Student: Which surface of the target does the binder cover?

Tutor: The target is a GNAT family acetyltransferase from Actinomycetes. The binder, a nanobody, covers a patch of strands, helices and loops where nonpolar side chains lie among acidic ones. All structures and outcomes here are computed, not measured.

Student: These are the sequences, each numbered sequentially rather than by an antibody scheme.

Target: MTADTAVTIVPASDATAPDLEAIFGTRGDAARCQCQHFKIRDRDWSAHSREELRERLREQTACGRPDSPSTSGLVAYLDGEPVGWCALEPRAEYARLRRMRTPWAGRDEDKDDRGVWALVCFVVRAGYRRRGISYALARAAVPFARERGATRLEGYPMDVDADTTITWGEMYVGHRRVFEAAGFREVTHPSQRRCVMVHDL

Starting nanobody: QVQLQESGGGLVQSGGSLRLSCAASRNDFRIFDAGWYRQAPGNQRELVASITISGKTNYVDSVKGRFTISRDIAENTVYLQMNSLNPEDTAVYYCKGRLVYYGTTADYWGKGTQVTVSS

Folding the sequences together gives this model.
């Protein structure tokens, strides 16, 4: 950590609803929708208004309730500004993951094992990208999950070359390098652009 | 163990000023939100002022306009500037903070610093 800046990462329950809204912004449909992507099955998408998706996030995070025993993610602050978020819960809480191919291909997993947590989504506030916010979030996710009783933490990042342009939508799941820097290792590579990475806790 | 450490208390004449400081005993524990509380003999500890990570402040009515809470995020320090002090401000002043360590948080109290305002 440099003397000029400090990235402070807290459970989302310690953050306020306005701070979460600042991170997700009012632009870029992908940013506000993708944090619910892993919680909502495809056939259900048209049933949810933008306001409902925001309310789901507020409920899941327990934002503004710092004494909550649980939360669905972490929030990053840079010099007092809310700048980033990551989604981090027991893998079983992500209904969409159960039916996806990527997490399970080539594996013999108990999908109901609540000791396995998943780090599935990163959102970095517009204007604060390329400052290492996702790296700081992934690093904090490891001790956070450990302290909450997880035995293993997983992610399903993009694995593309460093000079490949990554669209905003592709940044939601994170890049392989972010997970590697946090000590995750690859366990499978089920498609051309996606891998499964694990941190034992 | 990490603890919050107050400094800047003492004896001052009515109408005078003091500046209190609060810092974490370990710099790898970062102050997220913080507040100053005070306790006079025989009374309950009461909130005086609070400040969030983003700099939003609140004050109890009896100190508004006289006290200013502030912070320096880089120095990991919270301050209470106390002006126009009167004898009713006499108390032990405590810092309470929510400290962050690698994505986890918990509340901590300082040991307190005595402020005595003479008439």

What happens when the nanobody receives F32→Y/G103→A, in CDR1 and CDR3?

Tutor: It ranks far worse, with no reliable binding pose. Binder F32 rests against target V10, D14 and Y77, while binder G103 grazes target I9, V10, P11, L74 and F144. An added hydroxyl or methyl could crowd either spot.

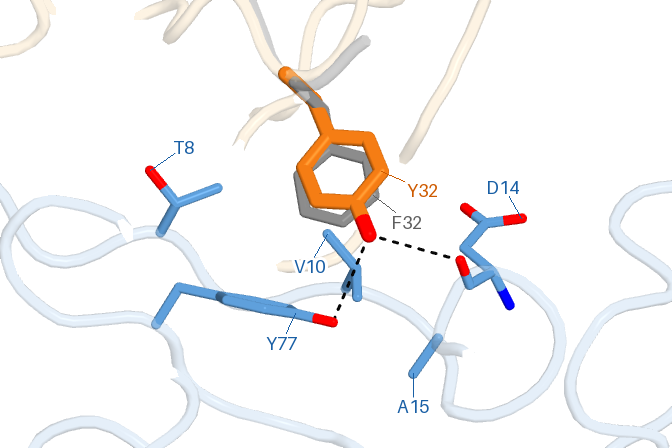
F32→Y near target V10, D14 and Y77, with the old side chain gray, the new one orange and target residues blue. Only one of the repeated predictions is pictured each time, with dashes for its possible hydrogen bonds; the description keeps to bonds found in a majority of the models.

Student: Back on the starting design, what about R98→W/T104→H in CDR3?

Tutor: The calculation strongly disfavors it and cannot place it confidently. Binder R98 forms salt bridges with target D14 and D67 and hydrogen-bonds to the backbone of target P66. Tryptophan cannot supply that charge, though histidine may also disturb binder T104's packing on target E147.

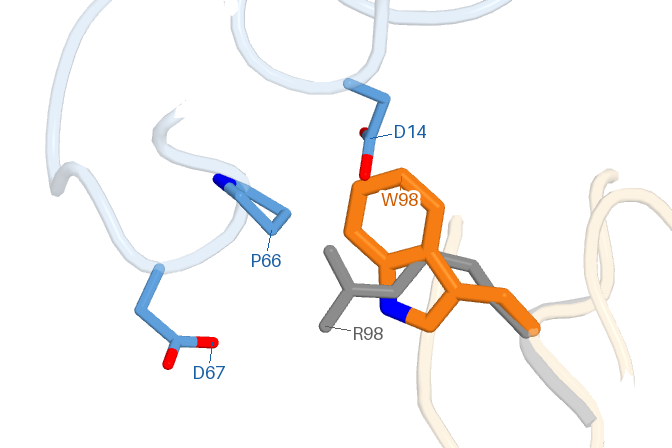
R98→W, overlaid on the earlier pose, with target D14, P66 and D67.

Student: And I53→V/R98→E?

Tutor: This ranks much worse, and the pose is uncertain. Binder I53, in CDR2, leans on target Y77, and valine offers that ring less surface. Glutamate would put a negative charge beside the target's aspartates. Either could contribute.

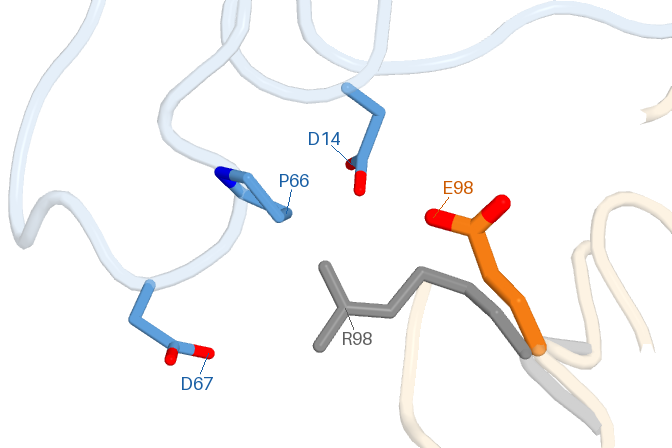
R98→E, overlaid on the earlier pose, with target D14, P66 and D67.

Student: How does R30→I/T104→P fare?

Tutor: Far worse, with no dependable pose. Binder R30, in CDR1, has no steady target contact. Proline in place of T104, which touches target E147, restricts the backbone and might reshape CDR3, but the replacements cannot be judged separately.

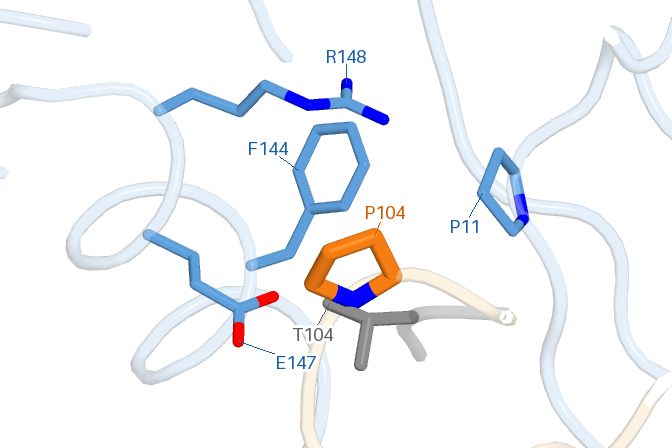
T104→P, overlaid on the earlier pose, with target P11, F144, E147 and R148.

Student: What about I53→P/R98→K?

Tutor: The pair is heavily disfavored, and its placement is unresolved. Lysine keeps the positive charge facing target D14 and D67 but lacks arginine's broad hydrogen-bonding group. Proline meanwhile alters the residue against target Y77, so this is no clean test of lysine.

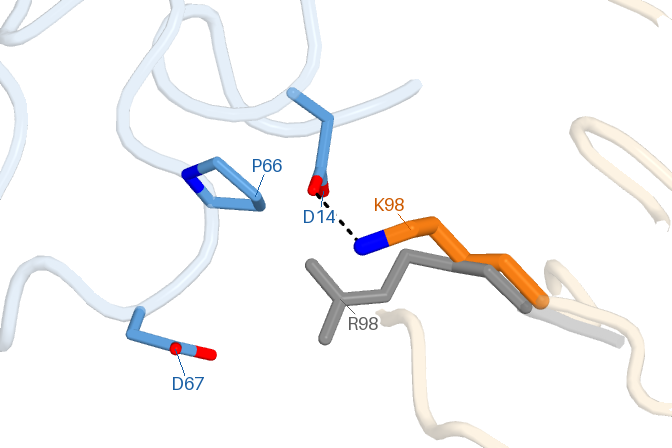
R98→K with target D14, P66 and D67.

Student: What does F32→Q do alone?

Tutor: It ranks far worse and yields no trustworthy pose. A flexible polar amide replaces the ring lying on target V10 and Y77, which suggests this spot needs nonpolar cover.

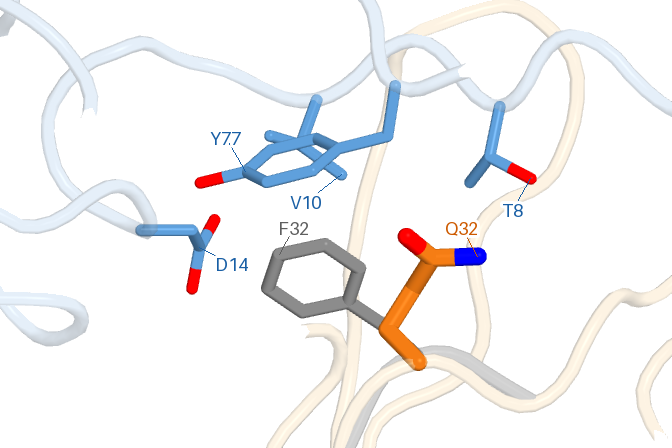
F32→Q, overlaid on the earlier pose, with target V10, D14 and Y77.

Student: And Y102→R/T105→S, both in CDR3?

Tutor: The ranking falls steeply, with no clear pose. Binder Y102 lies against target P143, a typical ring-on-proline contact. Binder T105 hydrogen-bonds to target D14 and touches target V10. Arginine gives up the ring, and serine keeps the hydroxyl but drops the methyl, so both may weaken packing.

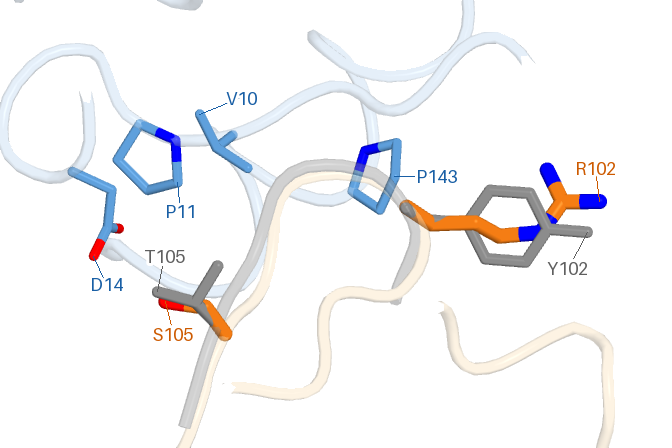
Y102→R/T105→S, overlaid on the earlier pose, with target V10, P11, D14 and P143.

Student: How about F32→L/Y102→F?

Tutor: It is strongly disfavored, and no convincing pose emerges. Leucine is nonpolar but lacks a flat face for target V10 and Y77. Phenylalanine keeps a ring for target P143, so I suspect the leucine, without being able to isolate it.

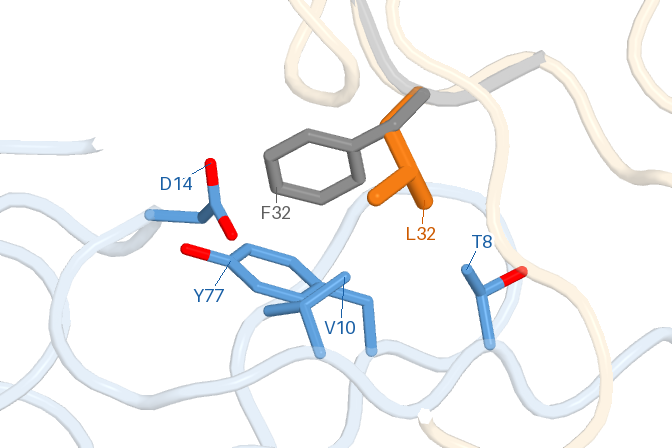
F32→L, overlaid on the earlier pose, with target V10, D14 and Y77.

Student: What about F32→V by itself?

Tutor: That ranks much worse, again without a reliable pose. Valine is probably too short to span target V10, D14 and Y77. Nonpolar character alone seems insufficient, and size and shape appear to matter too.

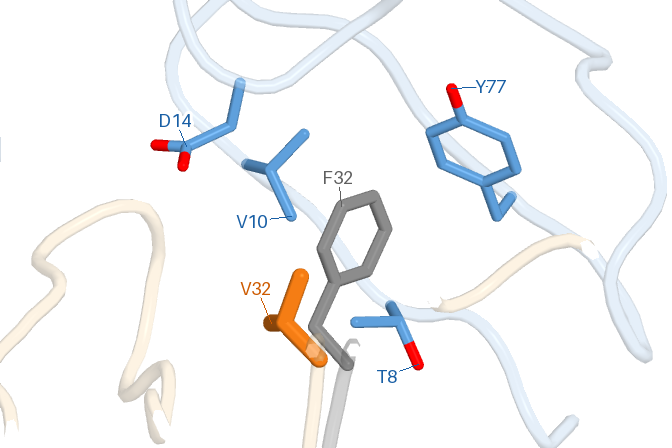
F32→V with target V10, D14 and Y77.

Student: And R98→E by itself?

Tutor: The calculation disfavors it sharply and leaves the pose in doubt. This replacement is thus harmful even without I53→V, most likely because attraction to target D14 and D67 becomes repulsion.

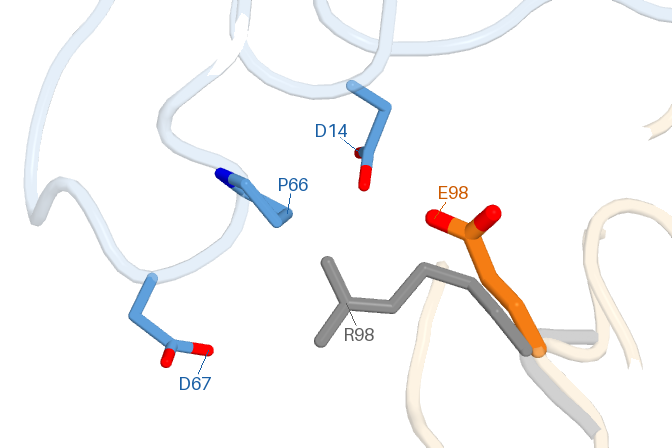
R98→E, overlaid on the earlier pose, with target D14, P66 and D67.

Student: What comes of G103→R/T104→Q?

Tutor: It ranks far worse and finds no settled position. Glycine lets CDR3 pass close to target L74 and F144, where a long, charged arginine may not fit. Glutamine also changes the side chain against target E147, so the cause stays open.

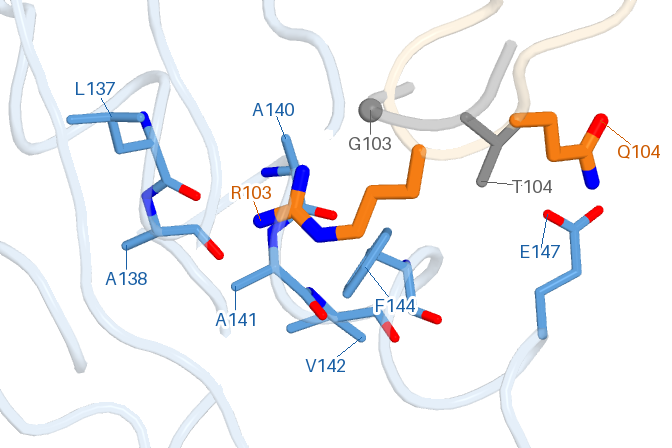
G103→R/T104→Q, overlaid on the earlier pose, with target A140, F144 and E147.

Student: What about I53→P alone?

Tutor: It is heavily disfavored, with no credible pose. Proline may lose the packing on target Y77 or distort CDR2. It could therefore account for the earlier I53→P/R98→K result, leaving lysine's effect unknown.

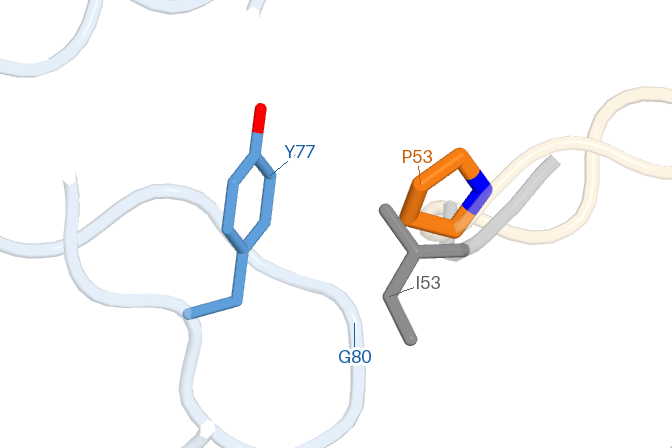
I53→P with target Y77 and G80.

Student: And D33→N, in CDR1?

Tutor: This ranks better and becomes the best design so far. Neither side chain touches the target steadily, so contacts do not explain the gain. Removing a negative charge may suit this acidic surface, or asparagine may help position the neighboring binder F32.

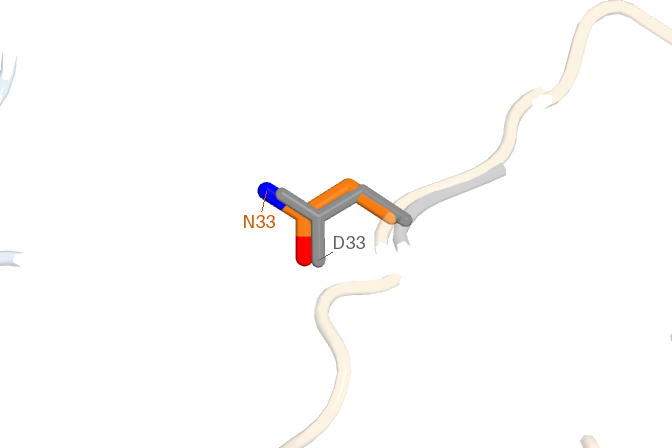
D33→N, with no target residue close enough to be drawn.

Student: With N33 carried forward, what does V100→Y/G103→Y do in CDR3?

Tutor: It ranks far worse than the best design so far. Binder V100 touches target T8 and V10, whereas Y100 keeps only V10. Binder Y103 packs against target P143, F144 and E147 and hydrogen-bonds to the P143 backbone, but glycine's light contacts with target I9, V10 and P11 disappear. Binder R98 gains packing on target D14, while binder T105 loses target P11. The rings probably push CDR3 off the strand, at a cost the new contacts do not repay.

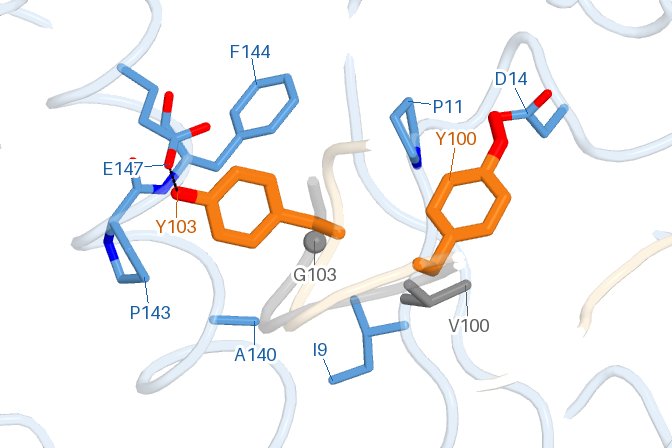
V100→Y/G103→Y with target I9, P11, P143, F144 and E147.

Student: On the N33 design again, what about R30→P/V100→T?

Tutor: The calculation favors it, making it the best design so far. Binder R30 only brushes target T5 and T8, whereas P30 packs against T8. Threonine is shaped like valine and still touches target V10. It gives up packing on T8 but hydrogen-bonds to the backbone of target I9. Binder R98 also gains packing on target D14, and binder Y102 on target A140. Either replacement, or both, could be responsible.

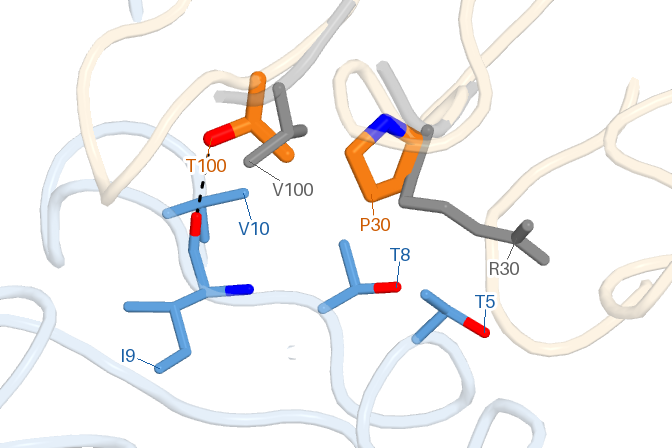
R30→P/V100→T with target T5, T8, I9 and V10.

Student: Keeping P30 and N33, how does T100→R fare?

Tutor: Much worse, and the pose becomes unreliable. Binder T100 fits against target V10 while bonding to the target I9 backbone. Arginine removes that hydroxyl and is probably too long for a place that accepts compact valine or threonine.

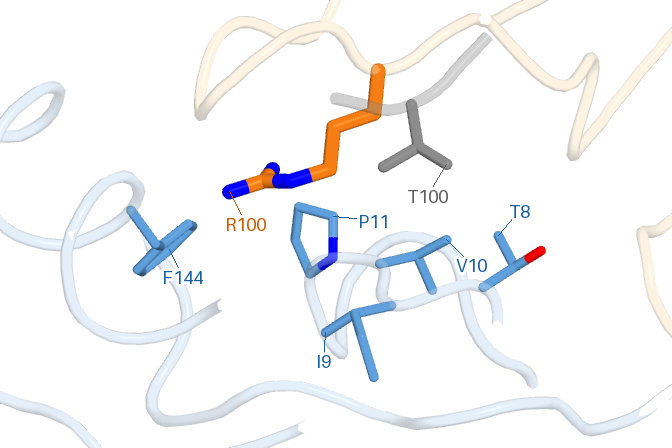
T100→R with target T8, I9, V10 and P11.

Student: And T100→I/T105→L?

Tutor: It is strongly disfavored, with no firm pose. Both side chains grow and lose the hydroxyls available to target I9 and D14. Valine is tolerated at binder position 100, so losing that hydroxyl seems an incomplete explanation. Extra bulk near target V10, or losing binder T105's bond to D14, may matter.

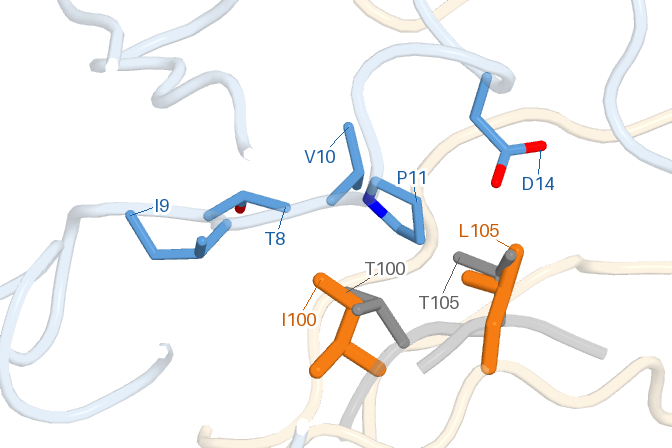
T100→I/T105→L with target I9, V10, P11 and D14.

Student: What about Y102→W?

Tutor: It ranks about the same, so tyrosine stays. Binder Y102 lies on target A140 and P143. Tryptophan keeps A140 and trades P143 for target I9 and R139, apparently an even exchange.

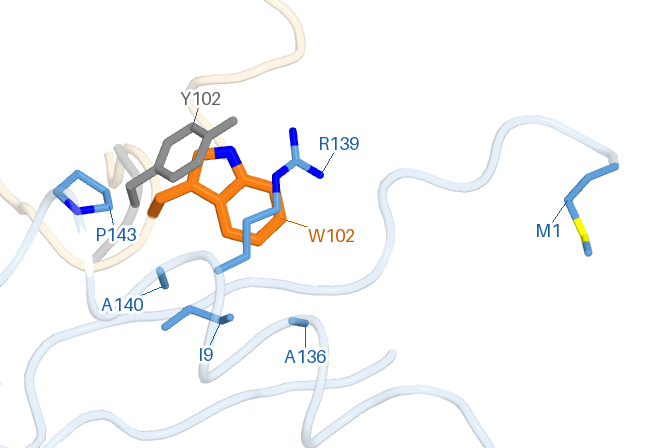
Y102→W with target I9, R139, A140 and P143.

Student: Which design is best overall?

Tutor: The one carrying R30→P/D33→N/V100→T. It ranks far better than the start, and its predicted interface is confident.

Final nanobody: QVQLQESGGGLVQSGGSLRLSCAASRNDFPIFNAGWYRQAPGNQRELVASITISGKTNYVDSVKGRFTISRDIAENTVYLQMNSLNPEDTAVYYCKGRLTYYGTTADYWGKGTQVTVSS

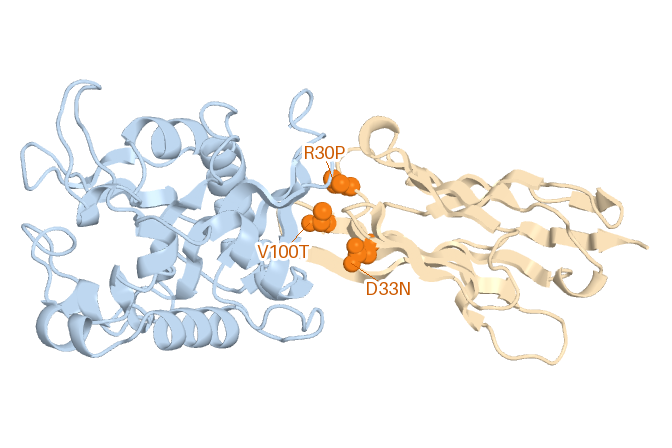
The final complex, with the target pale blue, the binder pale orange and side chains that differ from the start as orange spheres.

Student: So what does this target want from a binder?

Tutor: The predictions favor a close fit along the target strand from T8 to P11. Binder P30 covers T8, and compact T100 hydrogen-bonds to the I9 backbone, though the two are only tested together. Binder G103 also bonds to I9, backbone to backbone, and every step that gives it a side chain ranks far worse, always alongside another replacement.

Target V10 and Y77 appear to need the flat, nonpolar ring of binder F32, with binder I53 also covering Y77. Target D14 is matched by the positive charge of binder R98 and the hydroxyl of binder T105. Against the helix around target A140, binder position 102 accepts tyrosine or tryptophan, and neutral asparagine is favored over aspartate at binder position 33.

On the binder, the predictions argue against glutamine or valine at 32, proline at 53, negative charge at 98, and bulky side chains at 100 and probably 103.